Side-chain swaps in a minibinder against an Emcibacter Hpt domain-containing protein

The target was an Hpt domain-containing protein from Emcibacter, possibly a single domain of it.

Target sequence: MSSPLNPVSQAQEAINGLADTYLHWTRSQIKDMFSIIELYEDGRKKFTAGVLEQLYDLSHNIKGMGGSFGYHLMTDVGGSLCSYLRKVDPAETASFKIINAHLKAMDLIISDDITGAGGHAGQKLVAQLKSMVDKSLDGA

Starting binder sequence: MLSREEFLEELRKIMGKKKSKSIQEFIMPMGSTAYDSLEKISPENRPFILYAALLHIFRAVSPDEDEEELREMARELVKIMFAQ

All structures and binding changes described here were predicted by computation, and none was confirmed by measurement.

1. The first mutant was S42D+I49V. Binder loop residue S42 had no steady contact, and I49, in helix 3, lay against target P7, Q10 and A11. With these swaps included, the mutant was predicted to outbind the starting design by a wide margin, and it became the working design. D42 grazed target L5 and Q10, while V49 kept Q10 and A11 but left P7. A smaller side chain may have let helix 3 seat better, though neither swap was tested alone.

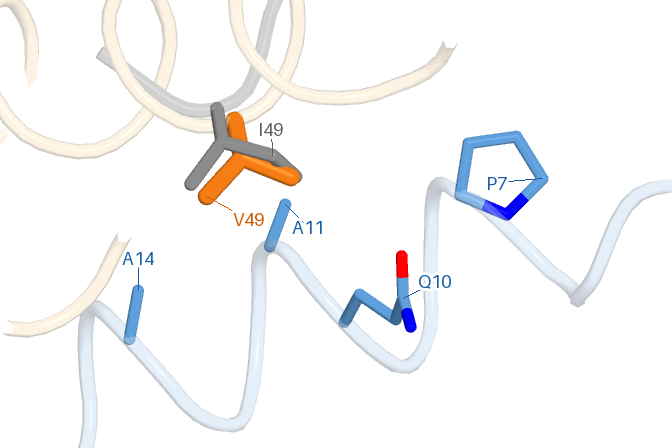
I49V beside target P7, Q10, A11 and A14, with the old side chain gray, the new one orange and target residues blue. Here and below, any dashes link polar atoms that lie close in one sampled model; some don't hold up in repeat predictions, and the text doesn't count them.

2. P29A+M30N altered binder helix 2, where P29 grazed target T21 and M30 rested on L18, T21, Y22 and F69. The pair was a predicted loss for binding and was dropped. A29 stayed marginal, N30 reached neither aromatic ring, and binder S22 lost its hydrogen bond to target N61. A short, polar amide was probably a poor substitute for methionine on this hydrophobic patch.

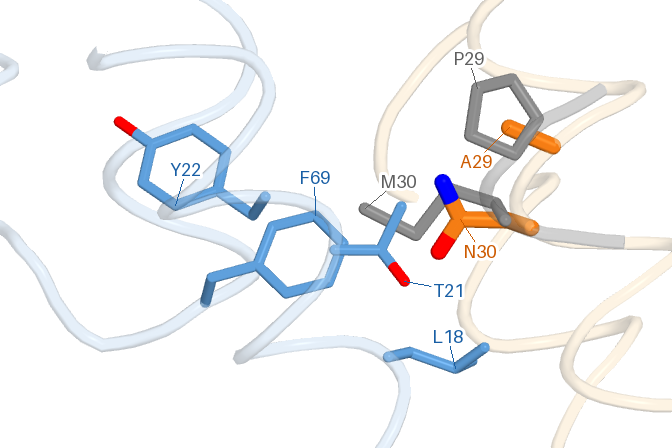
M30N and P29A with target L18, T21, Y22 and F69.

3. F48H+V49I changed neighbors in helix 3: F48 covered target P7, V8 and A11, and V49 met Q10 and A11. After these swaps, predicted binding was far weaker, and the mutant was discarded. It could not be placed reliably on the target. Since isoleucine had been accommodated in the starting design, the more polar histidine was a plausible cause, although undoing I49V may also have mattered.

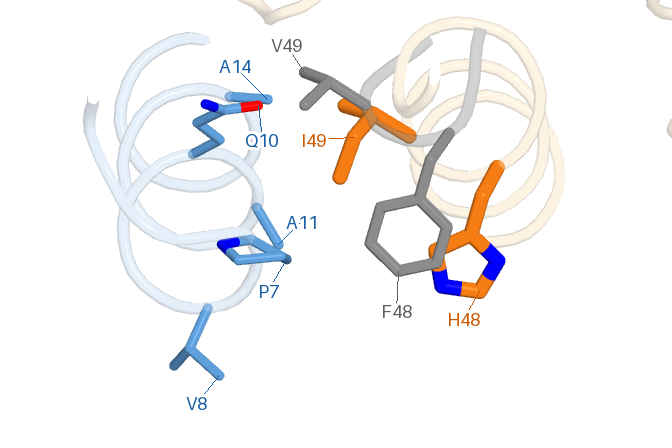
V49I and F48H with target P7, V8, Q10, A11 and A14.

4. F26M+A34G replaced helix 2 residues F26, nestled among target Y22, W25, M65 and F69, and A34, at the edge of L18. Carrying both, the binder was expected to fall far short of the working design, which was retained. M26 touched target N61 and M65 but none of the rings, and G34 remained peripheral. Binder M30 also lost target L18, and binder A60 lost F69. Missing aromatic packing probably contributed, and glycine may have loosened the helix.

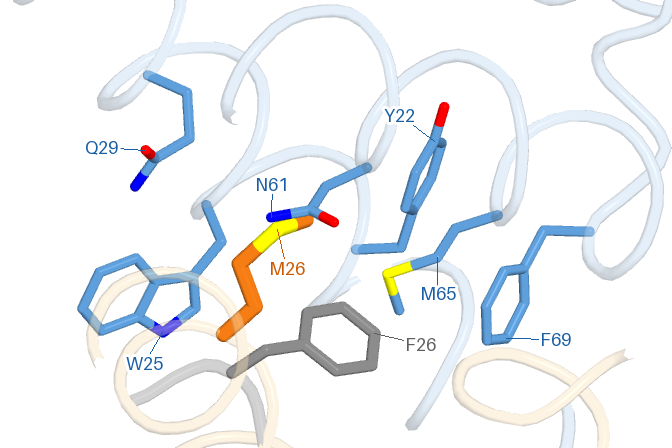
F26M with target Y22, W25, Q29, N61, M65 and F69.

5. A34E+F48L exchanged the alanine bordering target L18 and the ring over target P7, V8 and A11. The calculations made this a large loss for binding, and it was not kept. No dependable bound arrangement emerged. Leucine may have lacked the flat face that suited this surface, or glutamate may have put a charge too near L18.

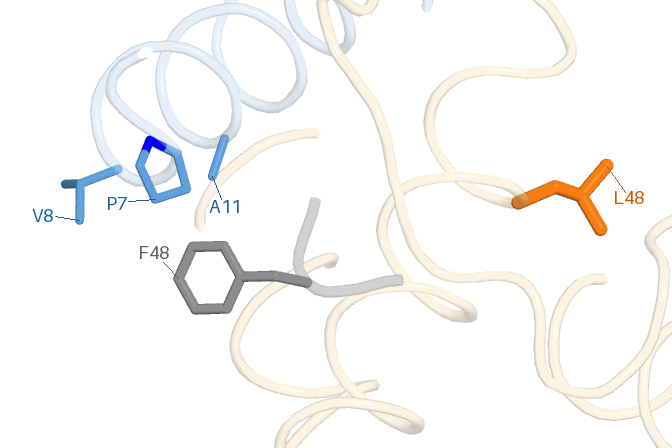
F48L, laid onto the earlier design's pose, with target P7, V8 and A11.

6. In D42E+V49Y, the outgoing D42 had skirted target L5 and Q10, and V49 had pressed against Q10 and A11. After the change, modelled binding was much looser, so the working design stood. The mutant's position on the target was uncertain, leaving no contacts to interpret. Tyrosine was plausibly too bulky for a site that had held valine or isoleucine.

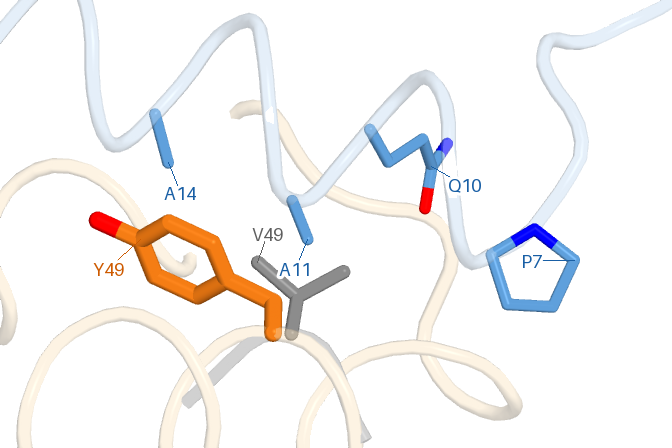
V49Y with target P7, Q10, A11 and A14.

7. F26N+F48Y swapped the phenylalanine among target Y22, W25, M65 and F69 and the one over P7, V8 and A11. With this pair present, the binder was predicted to underperform the working design, and it was set aside. N26 retained only target W25 and added a hydrogen bond to Q29, while binder M30 lost target L18. Y48 preserved the contacts of F48, which pointed to position 26 as the likelier cause.

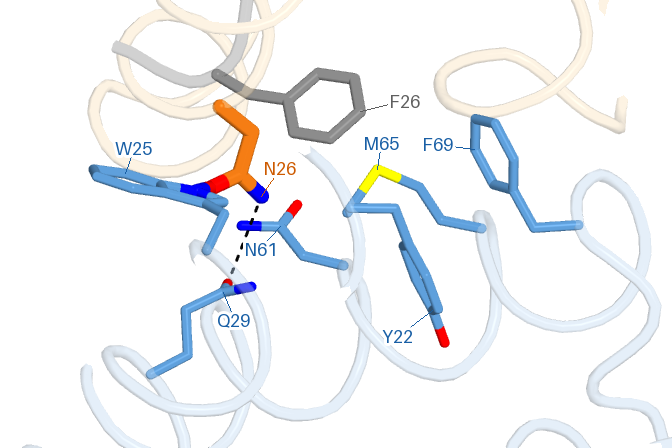
F26N with target Y22, W25, Q29, N61, M65 and F69.

8. F48Q+I57K replaced helix 3 residues that lay against target P7, V8 and A11 (F48) and L18 (I57). This was a severe predicted loss for binding and went no further. The complex had no trustworthy geometry. Both swaps put polar groups against nonpolar surface, where shedding water is costly, so either could have been responsible.

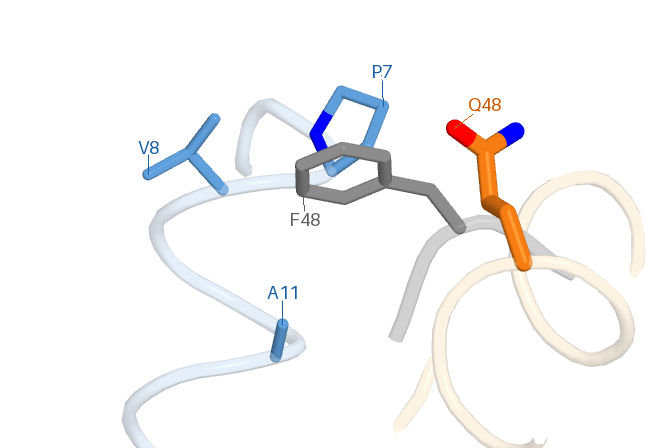
F48Q with target P7, V8 and A11.

9. M30L+N45D changed M30, on target L18, T21, Y22 and F69, and helix 3 residue N45, which touched target P7 and hydrogen-bonded to Q10. After these swaps, the binder was expected to bind more loosely, and neither was adopted. L30 lost target Y22, and D45 kept P7 without the hydrogen bond. Binder H56 gained target L18, but binder F26 lost F69. Branched leucine may have lacked methionine's reach, as asparagine apparently had.

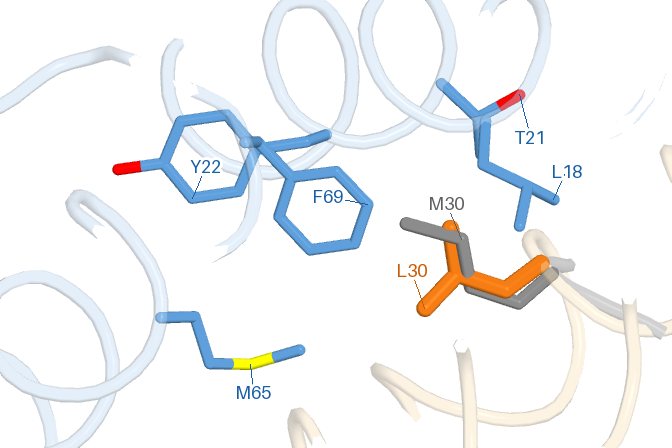
M30L with target L18, T21, Y22, M65 and F69.

10. N45P+A52E removed the same asparagine from target P7 and Q10, along with helix 3 residue A52, which brushed A11 and I15. With both included, the mutant was predicted to track the working design closely and did not replace it. P45 kept target P7, E52 settled against A11, and binder S37 gained target A14. The lost hydrogen bond to Q10 was apparently dispensable or offset by the new packing.

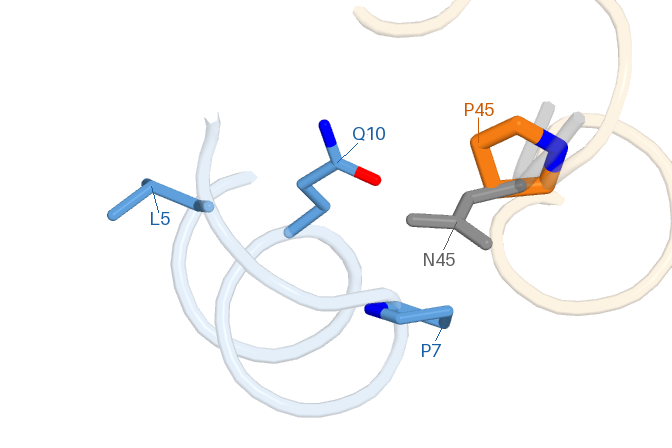
N45P with target L5, P7 and Q10.

11. A34L+S37Y enlarged helix 2 residues that only grazed target L18 (A34) and A14 (S37). The combination was a computed loss for binding and was rejected. L34 brushed target A14, while Y37 lay against E13 and A14 and hydrogen-bonded to E13 and the backbone of Q10. These gains did not explain the result, although the broken hydrogen bond between binder S22 and target N61 suggested that added bulk had shifted the helix.

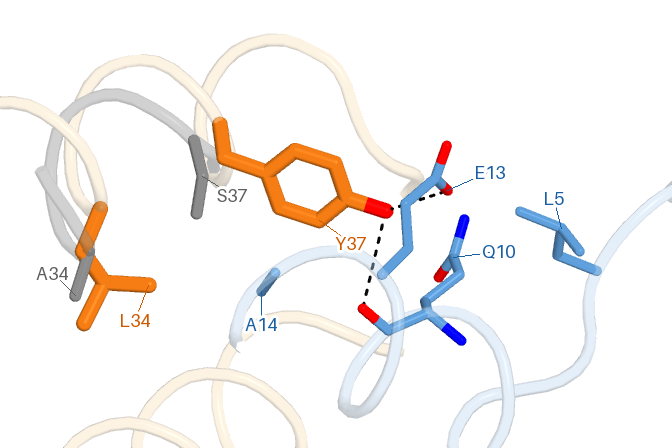
S37Y and A34L with target L5, Q10, E13 and A14.

12. F26V+S37W replaced the ring among target Y22, W25, M65 and F69 and the serine near A14. Afterward, predicted binding was far weaker, and the working design was unchanged. V26 held only target W25, while W37 spread over E13, A14 and G17. Binder M30 and A60 both gained target M65 but lost L18 and F69, respectively. Valine was probably too small for the aromatic site, and tryptophan may have added crowding.

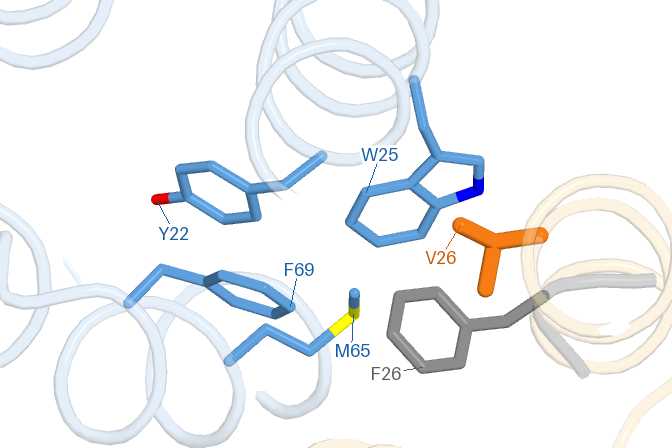
F26V with target Y22, W25, M65 and F69.

13. P29M+I41T changed P29, at the edge of target T21, and loop residue I41, which rested on target Q10. With these swaps in place, the mutant was predicted to outbind the working design and succeeded it. M29 lay across target T21 and W25, while T41 only grazed Q10. Binder S22 moved its hydrogen bond from target N61 to Q29, binder S37 gained A14, and the backbone of binder D42 bonded to Q10. Proline removal may have steadied helix 2, but alanine there had not rescued mutant 2, so methionine's reach may also have counted. The share of I41T was unknown.

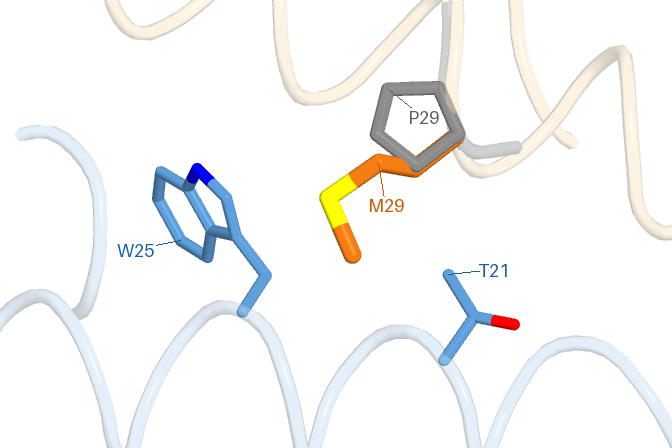
P29M with target T21 and W25.

14. A53Y+H56D altered helix 3, where A53 bordered target I15 and L18, and H56 touched I15 and F69 and hydrogen-bonded to the backbone of S68. The pair was a large predicted loss for binding and was abandoned. No reliable complex was obtained. Tyrosine may have overfilled a narrow gap, while aspartate would have brought charge to a hydrophobic surface and could not normally donate a hydrogen bond.

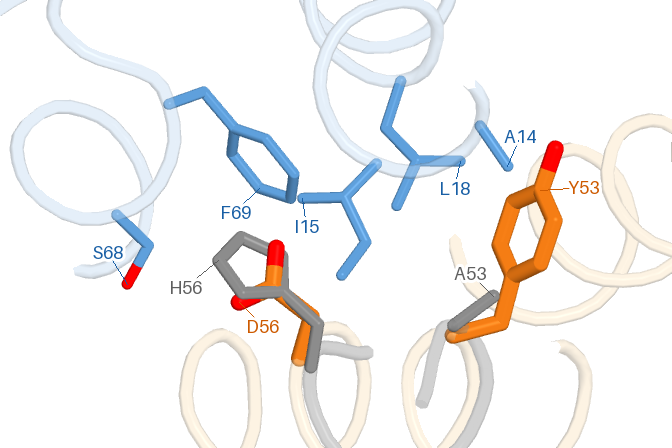
H56D and A53Y with target A14, I15, L18, S68 and F69.

15. I23T+F26T replaced helix 2 residues I23, against target N61 and M65, and F26, among Y22, W25, M65 and F69. After both swaps, the binder was expected to hold less tightly, and they were not carried forward. T23 hydrogen-bonded to target N61, and T26 touched Y22 and W25, bonding to the latter. Binder S20 gained a hydrogen bond to target D57, and binder E25 and P63 reached W25 and H60, respectively. However, binder H56 and A60 lost target F69, and H56 lost its bond to S68. The polar gains apparently did not repay the lost packing around M65 and F69.

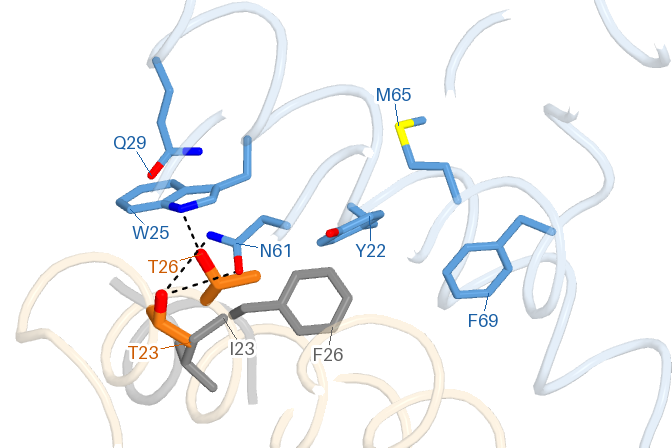
F26T and I23T with target Y22, W25, Q29, N61, M65 and F69.

16. S22R+F48Y changed helix 2 residue S22, hydrogen-bonded to target Q29, and F48, over target P7, V8 and A11. With this pair included, the mutant was predicted to bind better than the working design and took its place. R22 kept the bond to target Q29, formed a salt bridge with D32, lay along L58 and bonded through its backbone to W25. Y48 retained target P7 and A11 but not V8, and binder E25 and T41 gained W25 and Q10, respectively. Arginine's length and charge offered the likeliest explanation, though the swaps were not separated.

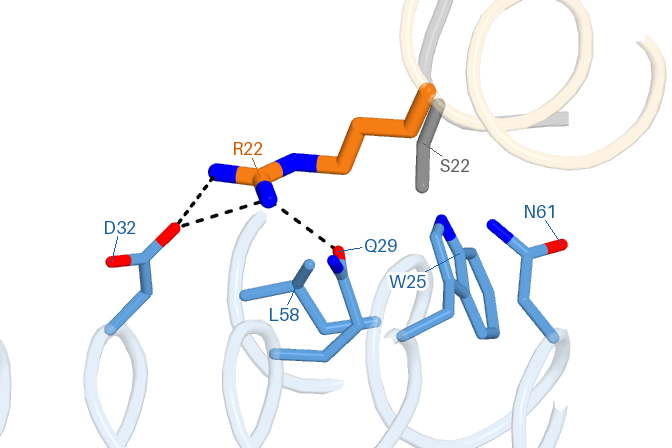
S22R with target W25, Q29, D32, L58 and N61.

Mutant 16 was the best design overall, carrying S22R+P29M+I41T+S42D+F48Y+I49V. Its interface was modelled with confidence, and it was predicted to bind far better than the starting design.

Final binder sequence: MLSREEFLEELRKIMGKKKSKRIQEFIMMMGSTAYDSLEKTDPENRPYVLYAALLHIFRAVSPDEDEEELREMARELVKIMFAQ

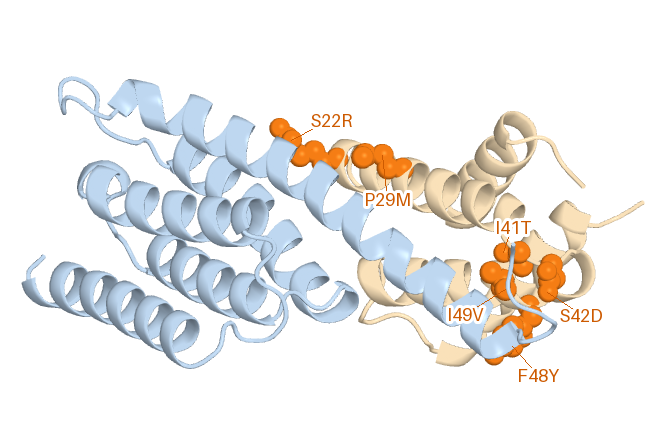
The whole final complex, with the target pale blue, the binder pale orange and side chains that differ from the start as orange spheres.

Because swaps came in pairs, preferences at single positions remained inferences. The predictions favored a hydrophobic center, with binder F26 among target Y22, W25, M65 and F69, flexible M30 spanning L18 to F69, and M29 across T21 and W25. Binder I23, T33, H56, I57 and A60 supported this center, with T33 and H56 also supplying hydrogen bonds. Near target P7, Q10 and A11, they favored phenylalanine or tyrosine at binder position 48 and compact valine at 49, alongside D42 in the loop. At the opposite end, they favored a long, positive side chain at binder position 22, within reach of target D32. They weighed against replacing F26 or M30, adding bulk at binder positions 34, 37, 49 or 53, and placing charge at 56 or 57. New hydrogen bonds did not make up for lost hydrophobic packing in predicted binding.